The target is a dinitrogenase iron-molybdenum cofactor biosynthesis domain-containing protein from Candidatus Methanomassiliicoccus intestinalis, possibly a single domain of it: MKLCVSAEDPELESLVAEEFGHADYFIIYDSETREWNAYPNEATISAEGSGIMAAEQVVKLGPEVVLTGFVGPHGKKILEDAGIKLVFDEDGTVRSSIDRWLKKQ

The starting binder is a nanobody: QVQLQESGGGLVQPGGSLRLSCAASGDVSSILLLGWYRQSPGKQRELVATIISSGGIDHVYSVKGRFTISRENAKNAWYLQMNSLKPEDTGVYYCHALLRTGAESWGQGTQVTVSS

In silico complex, binder last:
């Protein structure tokens, strides 16, 4: 399963970014291989439209689920229409957020 | 696959208007999001305007109030109306489609030059 976590920094020990569209990085984690990569959020250059641009980037990365604090209404609409599950109110480290969610599966 | 073709660029004086067109062909029904981006010399490509289609309703977003995006479904065409143009609007304008699959397509770009 491919997961996406909004992150403040590019490591699994980084904190989950509270606001999806303003995250500095997106971490893509494969729960089957335990491989992961960090991708700088391409939307951080412009404050306007950042939720839309961040959602576009994440749809292209192809995760099945996004773990984040919250998502603005435009980003939420894009991610949901692409068939991506959204998990809100995540905090702590990226690793801890992933572990909590996988434990519930 | 979706193919995109822009038209309508050109040279215009400050304060003028242009309407850019984007014609789409191929698997057009799979388009999740269609937008316009621009790239000025020495700068990164930036979002200008987009349409998000959900539940049969189009949600329009534009970064600048001088620019309006619209869609003509019968022609598989999208338009960017640019009013009150300024020299800083000079650049190459690209039509962009994001498909529900995560695939994307870019047009070849159309040059807009705003010069006195």

The site spans a target helix carrying I52, M53, E56, V59 and K60, the loop just before it, and a helical stretch carrying H74, K77, I78, D81 and A82. Residues are numbered sequentially along each chain, not by an antibody scheme. All structures and binding effects here are computed and would need confirming by experiment. Each mutant is compared with the parent sequence, the best design up to that point.

## Mutant 1

What does D58E do in the binder's CDR2?

Result: It is expected to make little difference, so the parent sequence stays. D58 has no lasting contact, whereas the longer E58 hydrogen-bonds to the target backbone from S50 to M53. The binder repositions, forming a salt bridge from its K64 to target E48, but these new contacts bring no clear gain.

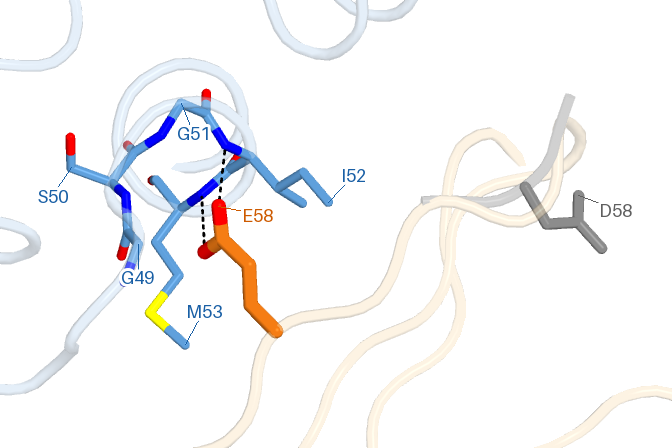
D58E beside target G49 to M53, with the old side chain gray, the new one orange and the target's residues blue. Dashes in these pictures mark polar contacts in a single prediction; some don't hold up in repeat predictions, and the text doesn't count them.

## Mutant 2

How does the binder fare with L33K, T50F, H96Y and G102F, spread across its CDRs?

Result: This mutant is expected to be a much weaker binder, with no reliable placement on the target. In the parent sequence, L33 rests against target E56 and I78, and T50 against target I52. Added charge and bulk may crowd this area, though no single change can be blamed.

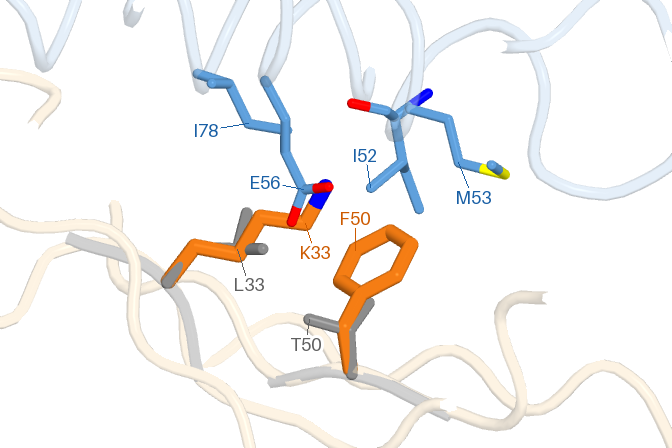
L33K and T50F overlaid on the parent complex, near target I52, M53, E56 and I78.

## Mutant 3

What happens when D58E is paired with its CDR2 neighbor H59Y?

Result: The pair is expected to help, and this becomes the parent sequence. E58 bonds to the backbone of target S50, I52 and M53, at the start of a helix, where exposed amide groups suit a carboxylate. H59 lay against target K77, while Y59 only brushes target A47, E48 and M53. The binder shifts, bringing its Y61 against target S46 and A47. Since D58E alone is neutral, the gain seems to need Y59, perhaps through this repositioning.

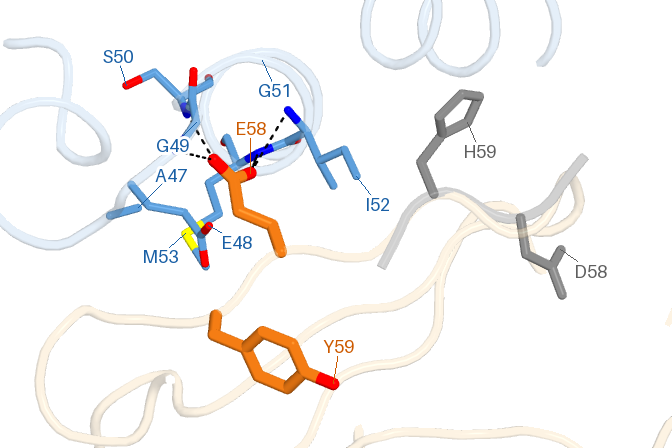
D58E and H59Y beside target A47 to M53.

## Mutant 4

What if the new glutamate becomes aromatic, with E58F?

Result: E58F is expected to give a stronger binder and is carried forward. The backbone hydrogen bonds go, and the ring instead lies against target E48, G49, I52 and H74. As the binder resettles, its L33 meets target I78 and its S54 bonds to target D81. The ring's coverage and the new fit plausibly outweigh the lost bonds.

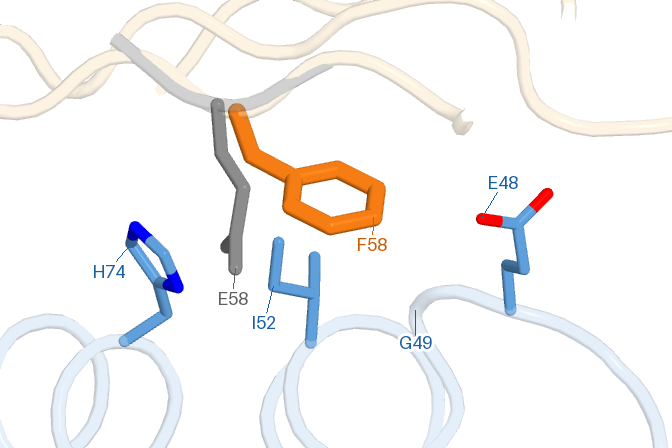
E58F with target E48, G49, I52 and H74.

## Mutant 5

How do I52T in CDR2 and L99I in CDR3 affect the binder?

Result: Together they are expected to hurt. Binder I52 sits against target K77 and I78, and threonine trades that for a hydrogen bond to target D81. Position 99 loses its faint touch on target V59. The lost nonpolar contact at 52 is a likely cause, but it is not tested alone.

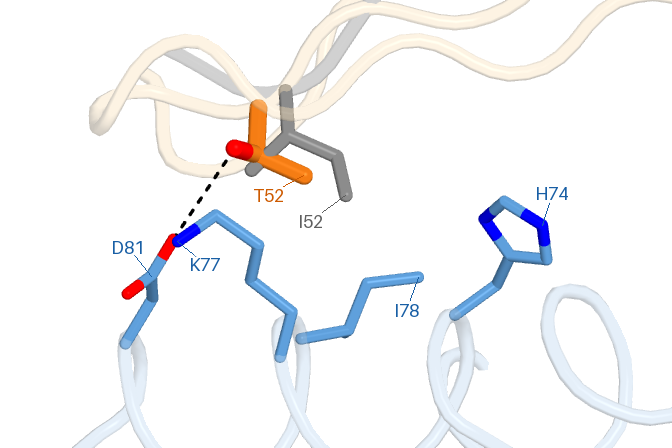
I52T near target H74, K77, I78 and D81.

## Mutant 6

What comes of resizing two binder leucines with L32V and L98F?

Result: A much weaker binder is expected, and its position on the target is uncertain. In the parent sequence, L32 in CDR1 covers target V59, D81 and A82, while L98 in CDR3 covers target E56, V59 and K60. Shortening one and enlarging the other may spoil their shared fit around target V59.

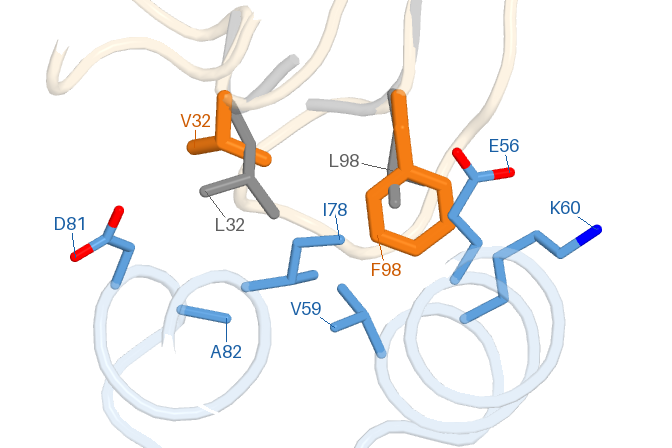
L32V and L98F overlaid on the parent complex, near target E56, V59, K60, I78, D81 and A82.

## Mutant 7

What is the effect of S54L and I57F in CDR2, with R100N and G102F in CDR3?

Result: The set is expected to hurt badly, leaving no dependable model of the complex. Leucine cannot keep the hydrogen bond from S54 to target D81. The other positions only skim the target, so their old contacts explain little.

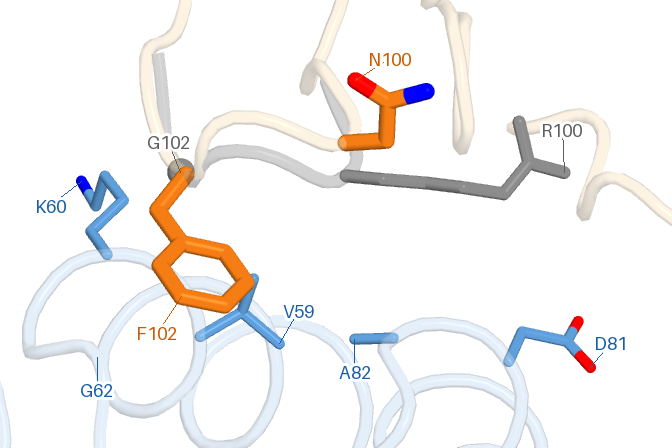
G102F and R100N near target V59, K60, D81 and A82.

## Mutant 8

What does a small polar residue do in CDR1, with L33S?

Result: Binding is expected to stay about the same, and the change is not kept. L33 leans on target E56 and I78, whereas serine hydrogen-bonds to that glutamate. Binder I52 also reaches target H74. The new contacts seem to offset the lost nonpolar surface.

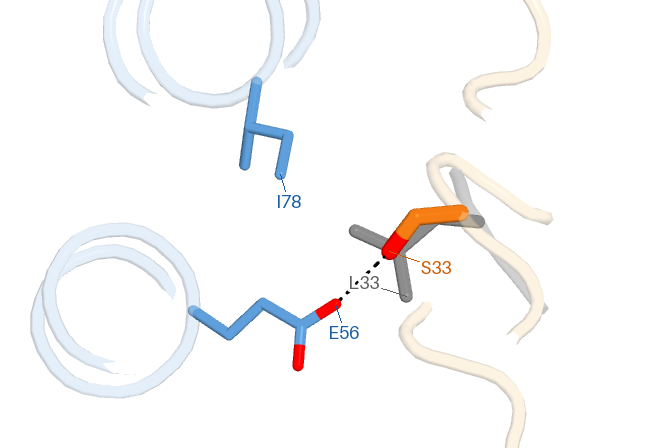
L33S with target E56 and I78.

## Mutant 9

What follows from L32F and L33F in CDR1, plus G55R and F58D in CDR2?

Result: These changes are expected to hurt greatly, and no convincing bound arrangement emerges. Rings replace the leucines that meet target E56, V59 and I78, while aspartate replaces the ring lying across target I52 and H74. Crowding, lost coverage or both could be responsible.

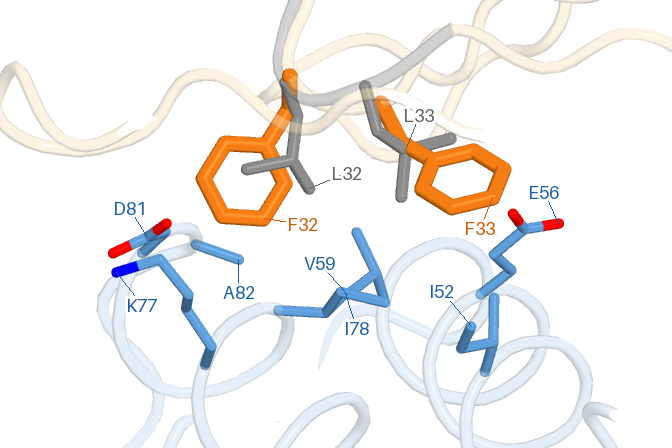
L32F and L33F overlaid on the parent complex, near target I52, E56, V59, I78 and D81.

## Mutant 10

How does L33F fare alongside S54E, G55T and L99F?

Result: The mutant is expected to be a far weaker binder. F33 keeps contact with target E56 but swaps target I78 for target I52. E54 loses the bond to target D81, which may repel another acid. T55 and F99 make only glancing contact, offering little in return.

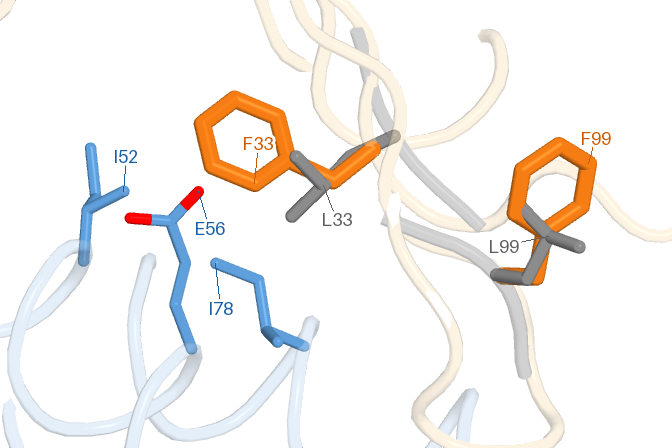
L33F and L99F with target I52, E56 and I78.

## Mutant 11

What happens with L34V in CDR1 and S54T, F58D and Y59H in CDR2?

Result: The combination is expected to hurt severely. T54 preserves the bond to target D81, H59 returns to target K77, and position 34 stays off the interface. D58, however, keeps none of the ring's contacts, and the binder moves. Restoring the starting residues at 58 and 59 probably undoes the earlier gains.

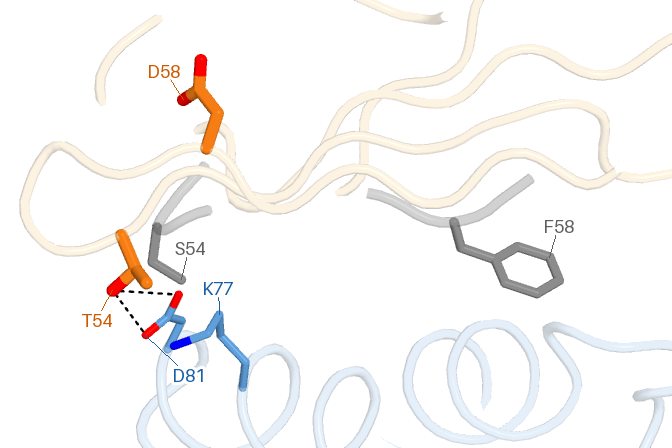
F58D and S54T, with target K77 and D81.

## Mutant 12

What if the binder takes on L32F, S54T, L98F and G102L?

Result: It is expected to become a much weaker binder. T54 bonds to target K77 and D81, and L102 reaches target V59. But F32 leaves target V59 for I78, F98 loses target E56, and binder E104 ends up near that same acid. Poorer fit and charge repulsion may outweigh the additions.

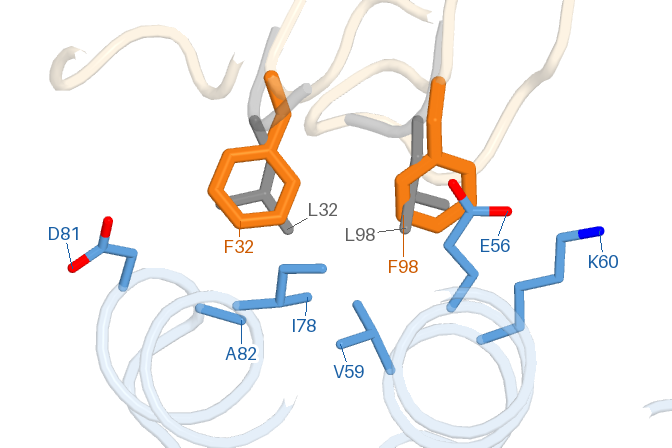
L32F and L98F with target E56, V59, K60, I78, D81 and A82.

## Mutant 13

Does exchanging one positive residue for another matter, with R100K in CDR3?

Result: It is expected neither to help nor to hurt, so the parent sequence stands. Arginine grazes target V59 and D81, and lysine grazes just V59. Keeping the charge at such a peripheral position probably disturbs little.

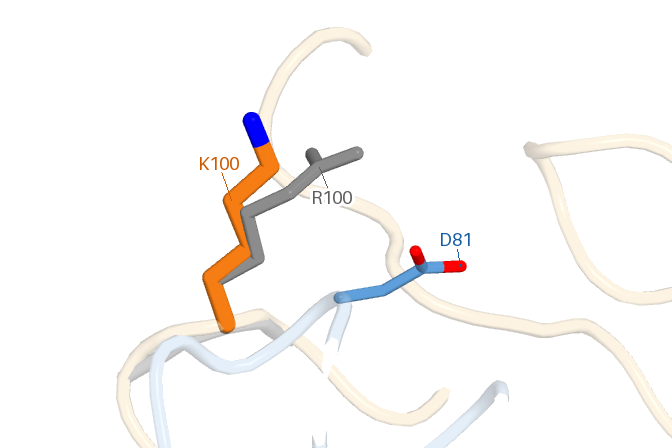
R100K near target D81.

## Mutant 14

What do I52V, G55D and I57V in CDR2 do together with L99I?

Result: They are expected to hurt substantially. V52 still meets target K77 and I78 and adds target I52 and H74, while the other changed residues make little or no contact. Binder S54 loses its bond to target D81. Replacing glycine might strain the loop, but the contacts do not explain so large a drop.

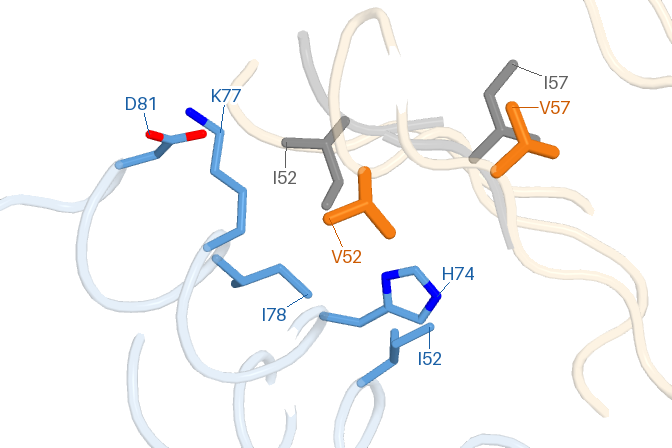
I52V and I57V near target I52, H74, K77, I78 and D81.

## Mutant 15

What happens when L33S, I57V, F58E and R100K are combined?

Result: This mutant is expected to be a stronger binder, and it becomes the parent sequence. S33 hydrogen-bonds to target E56, and after the binder shifts, so does its T50. E58 gives up the ring's contacts and regains the backbone of target S50, I52 and M53. V57 and K100 stay marginal, and S54 loses its bond to target D81.

L33S and R100K are each neutral alone, and E58 earlier trailed F58. The benefit therefore seems to depend on the combination, perhaps because this orientation satisfies target E56 and the helix start together.

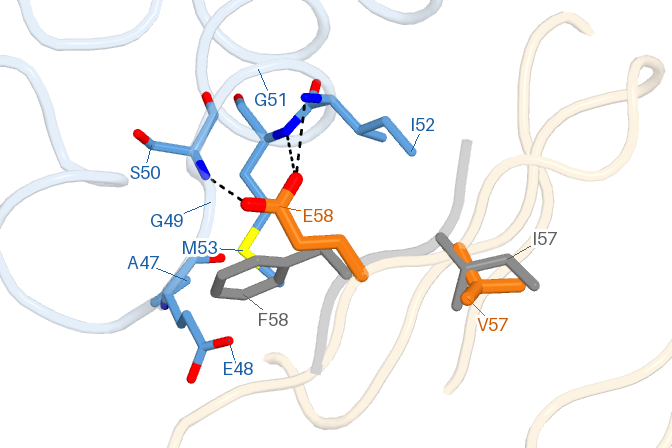
F58E and I57V beside target A47 to M53.

## Mutant 16

What does removing a CDR3 charge do, with E104N?

Result: The change is expected to hurt. E104 forms a salt bridge with target K60, which the shorter, neutral asparagine hardly reaches. Binder E58 gains a bond to the backbone of target G51, but that apparently cannot replace the charge pair.

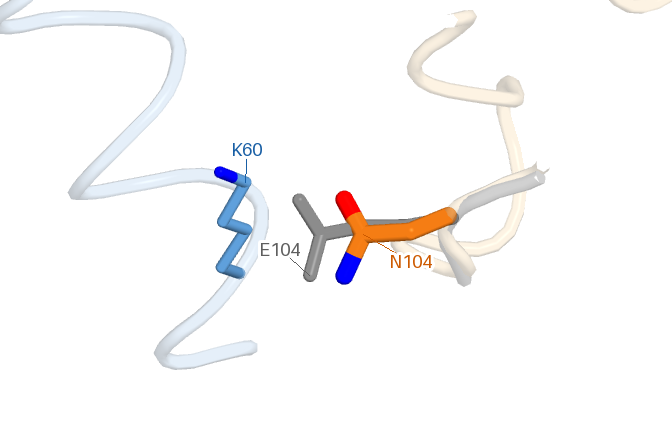
E104N with target K60.

## Mutant 17

How does the binder respond to S54G, V57F, E58D and G102D?

Result: It is expected to be a far weaker binder, with no trustworthy docked position. Glycine removes the side chain touching target K77, and aspartate may be too short to reach the backbone that E58 binds. That fits the lack of steady contact by D58 earlier, though F57 and D102 could also contribute.

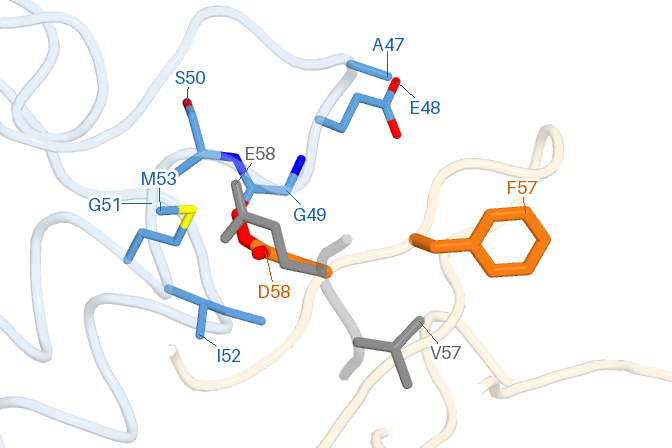
E58D and V57F beside target A47 to M53.

## Mutant 18

What about a polar residue of similar size in CDR3, with L98Q?

Result: This single change is expected to hurt sharply, and the complex can no longer be modelled with confidence. L98 lies against target V59 and the side chains of target E56 and K60. Despite the charges on those neighbors, their carbon stems and the valine appear to form a patch that needs a nonpolar partner.

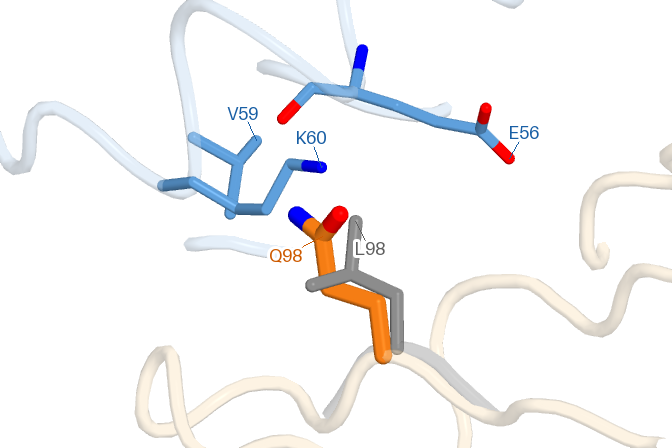
L98Q overlaid on the parent complex, near target E56, V59 and K60.

## Mutant 19

What is the effect of L32Y in CDR1 with G102D in CDR3?

Result: The pair is expected to give a much weaker binder, whose placement is unresolved. L32 nestles against target V59, I78 and D81, where tyrosine may be too large. G102 lies close to target V59 and K60, and aspartate adds bulk and charge there. Their effects cannot be separated.

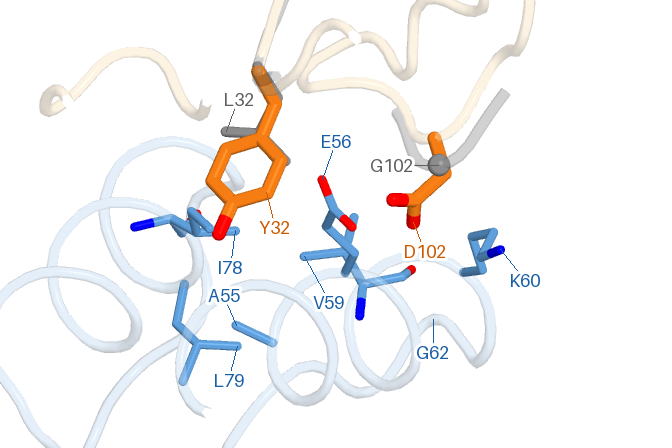
L32Y and G102D overlaid on the parent complex, near target E56, V59, K60 and I78.

## What the predictions favor

The best design overall is mutant 15, which carries L33S, I57V, D58E, H59Y and R100K and is expected to be a much stronger binder than the starting nanobody: QVQLQESGGGLVQPGGSLRLSCAASGDVSSILSLGWYRQSPGKQRELVATIISSGGVEYVYSVKGRFTISRENAKNAWYLQMNSLKPEDTGVYYCHALLKTGAESWGQGTQVTVSS

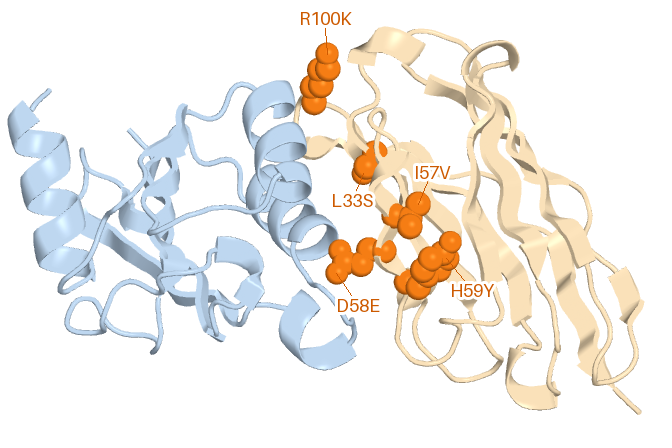
The final complex, with the target pale blue, the binder pale orange and the side chains that differ from the start as orange spheres.

The predictions favor moderately sized nonpolar side chains over target V59 and I78. The clearest case is leucine at binder position 98. Leucine at 32 and isoleucine at 52 also look worth keeping, although they are only ever replaced alongside other changes.

Around this core, the models favor matched polar partners: glutamate at binder position 104 for target K60, and hydroxyls at 33 and 50 for target E56. Position 58 does well with a residue that reaches the start of the target's I52 helix, either glutamate bonding to the backbone or phenylalanine covering the surface, depending on the rest of the binder. Tyrosine at 59 accompanies both, and framework Y61 and K64 engage the target loop around E48.

The predictions argue against glutamine at binder position 98 and against losing the charge at 104. With less certainty, because the changes come in groups, they also disfavor aspartate at 58, aromatic rings at 32, 33 or 98, and replacing the glycines at 55 or 102.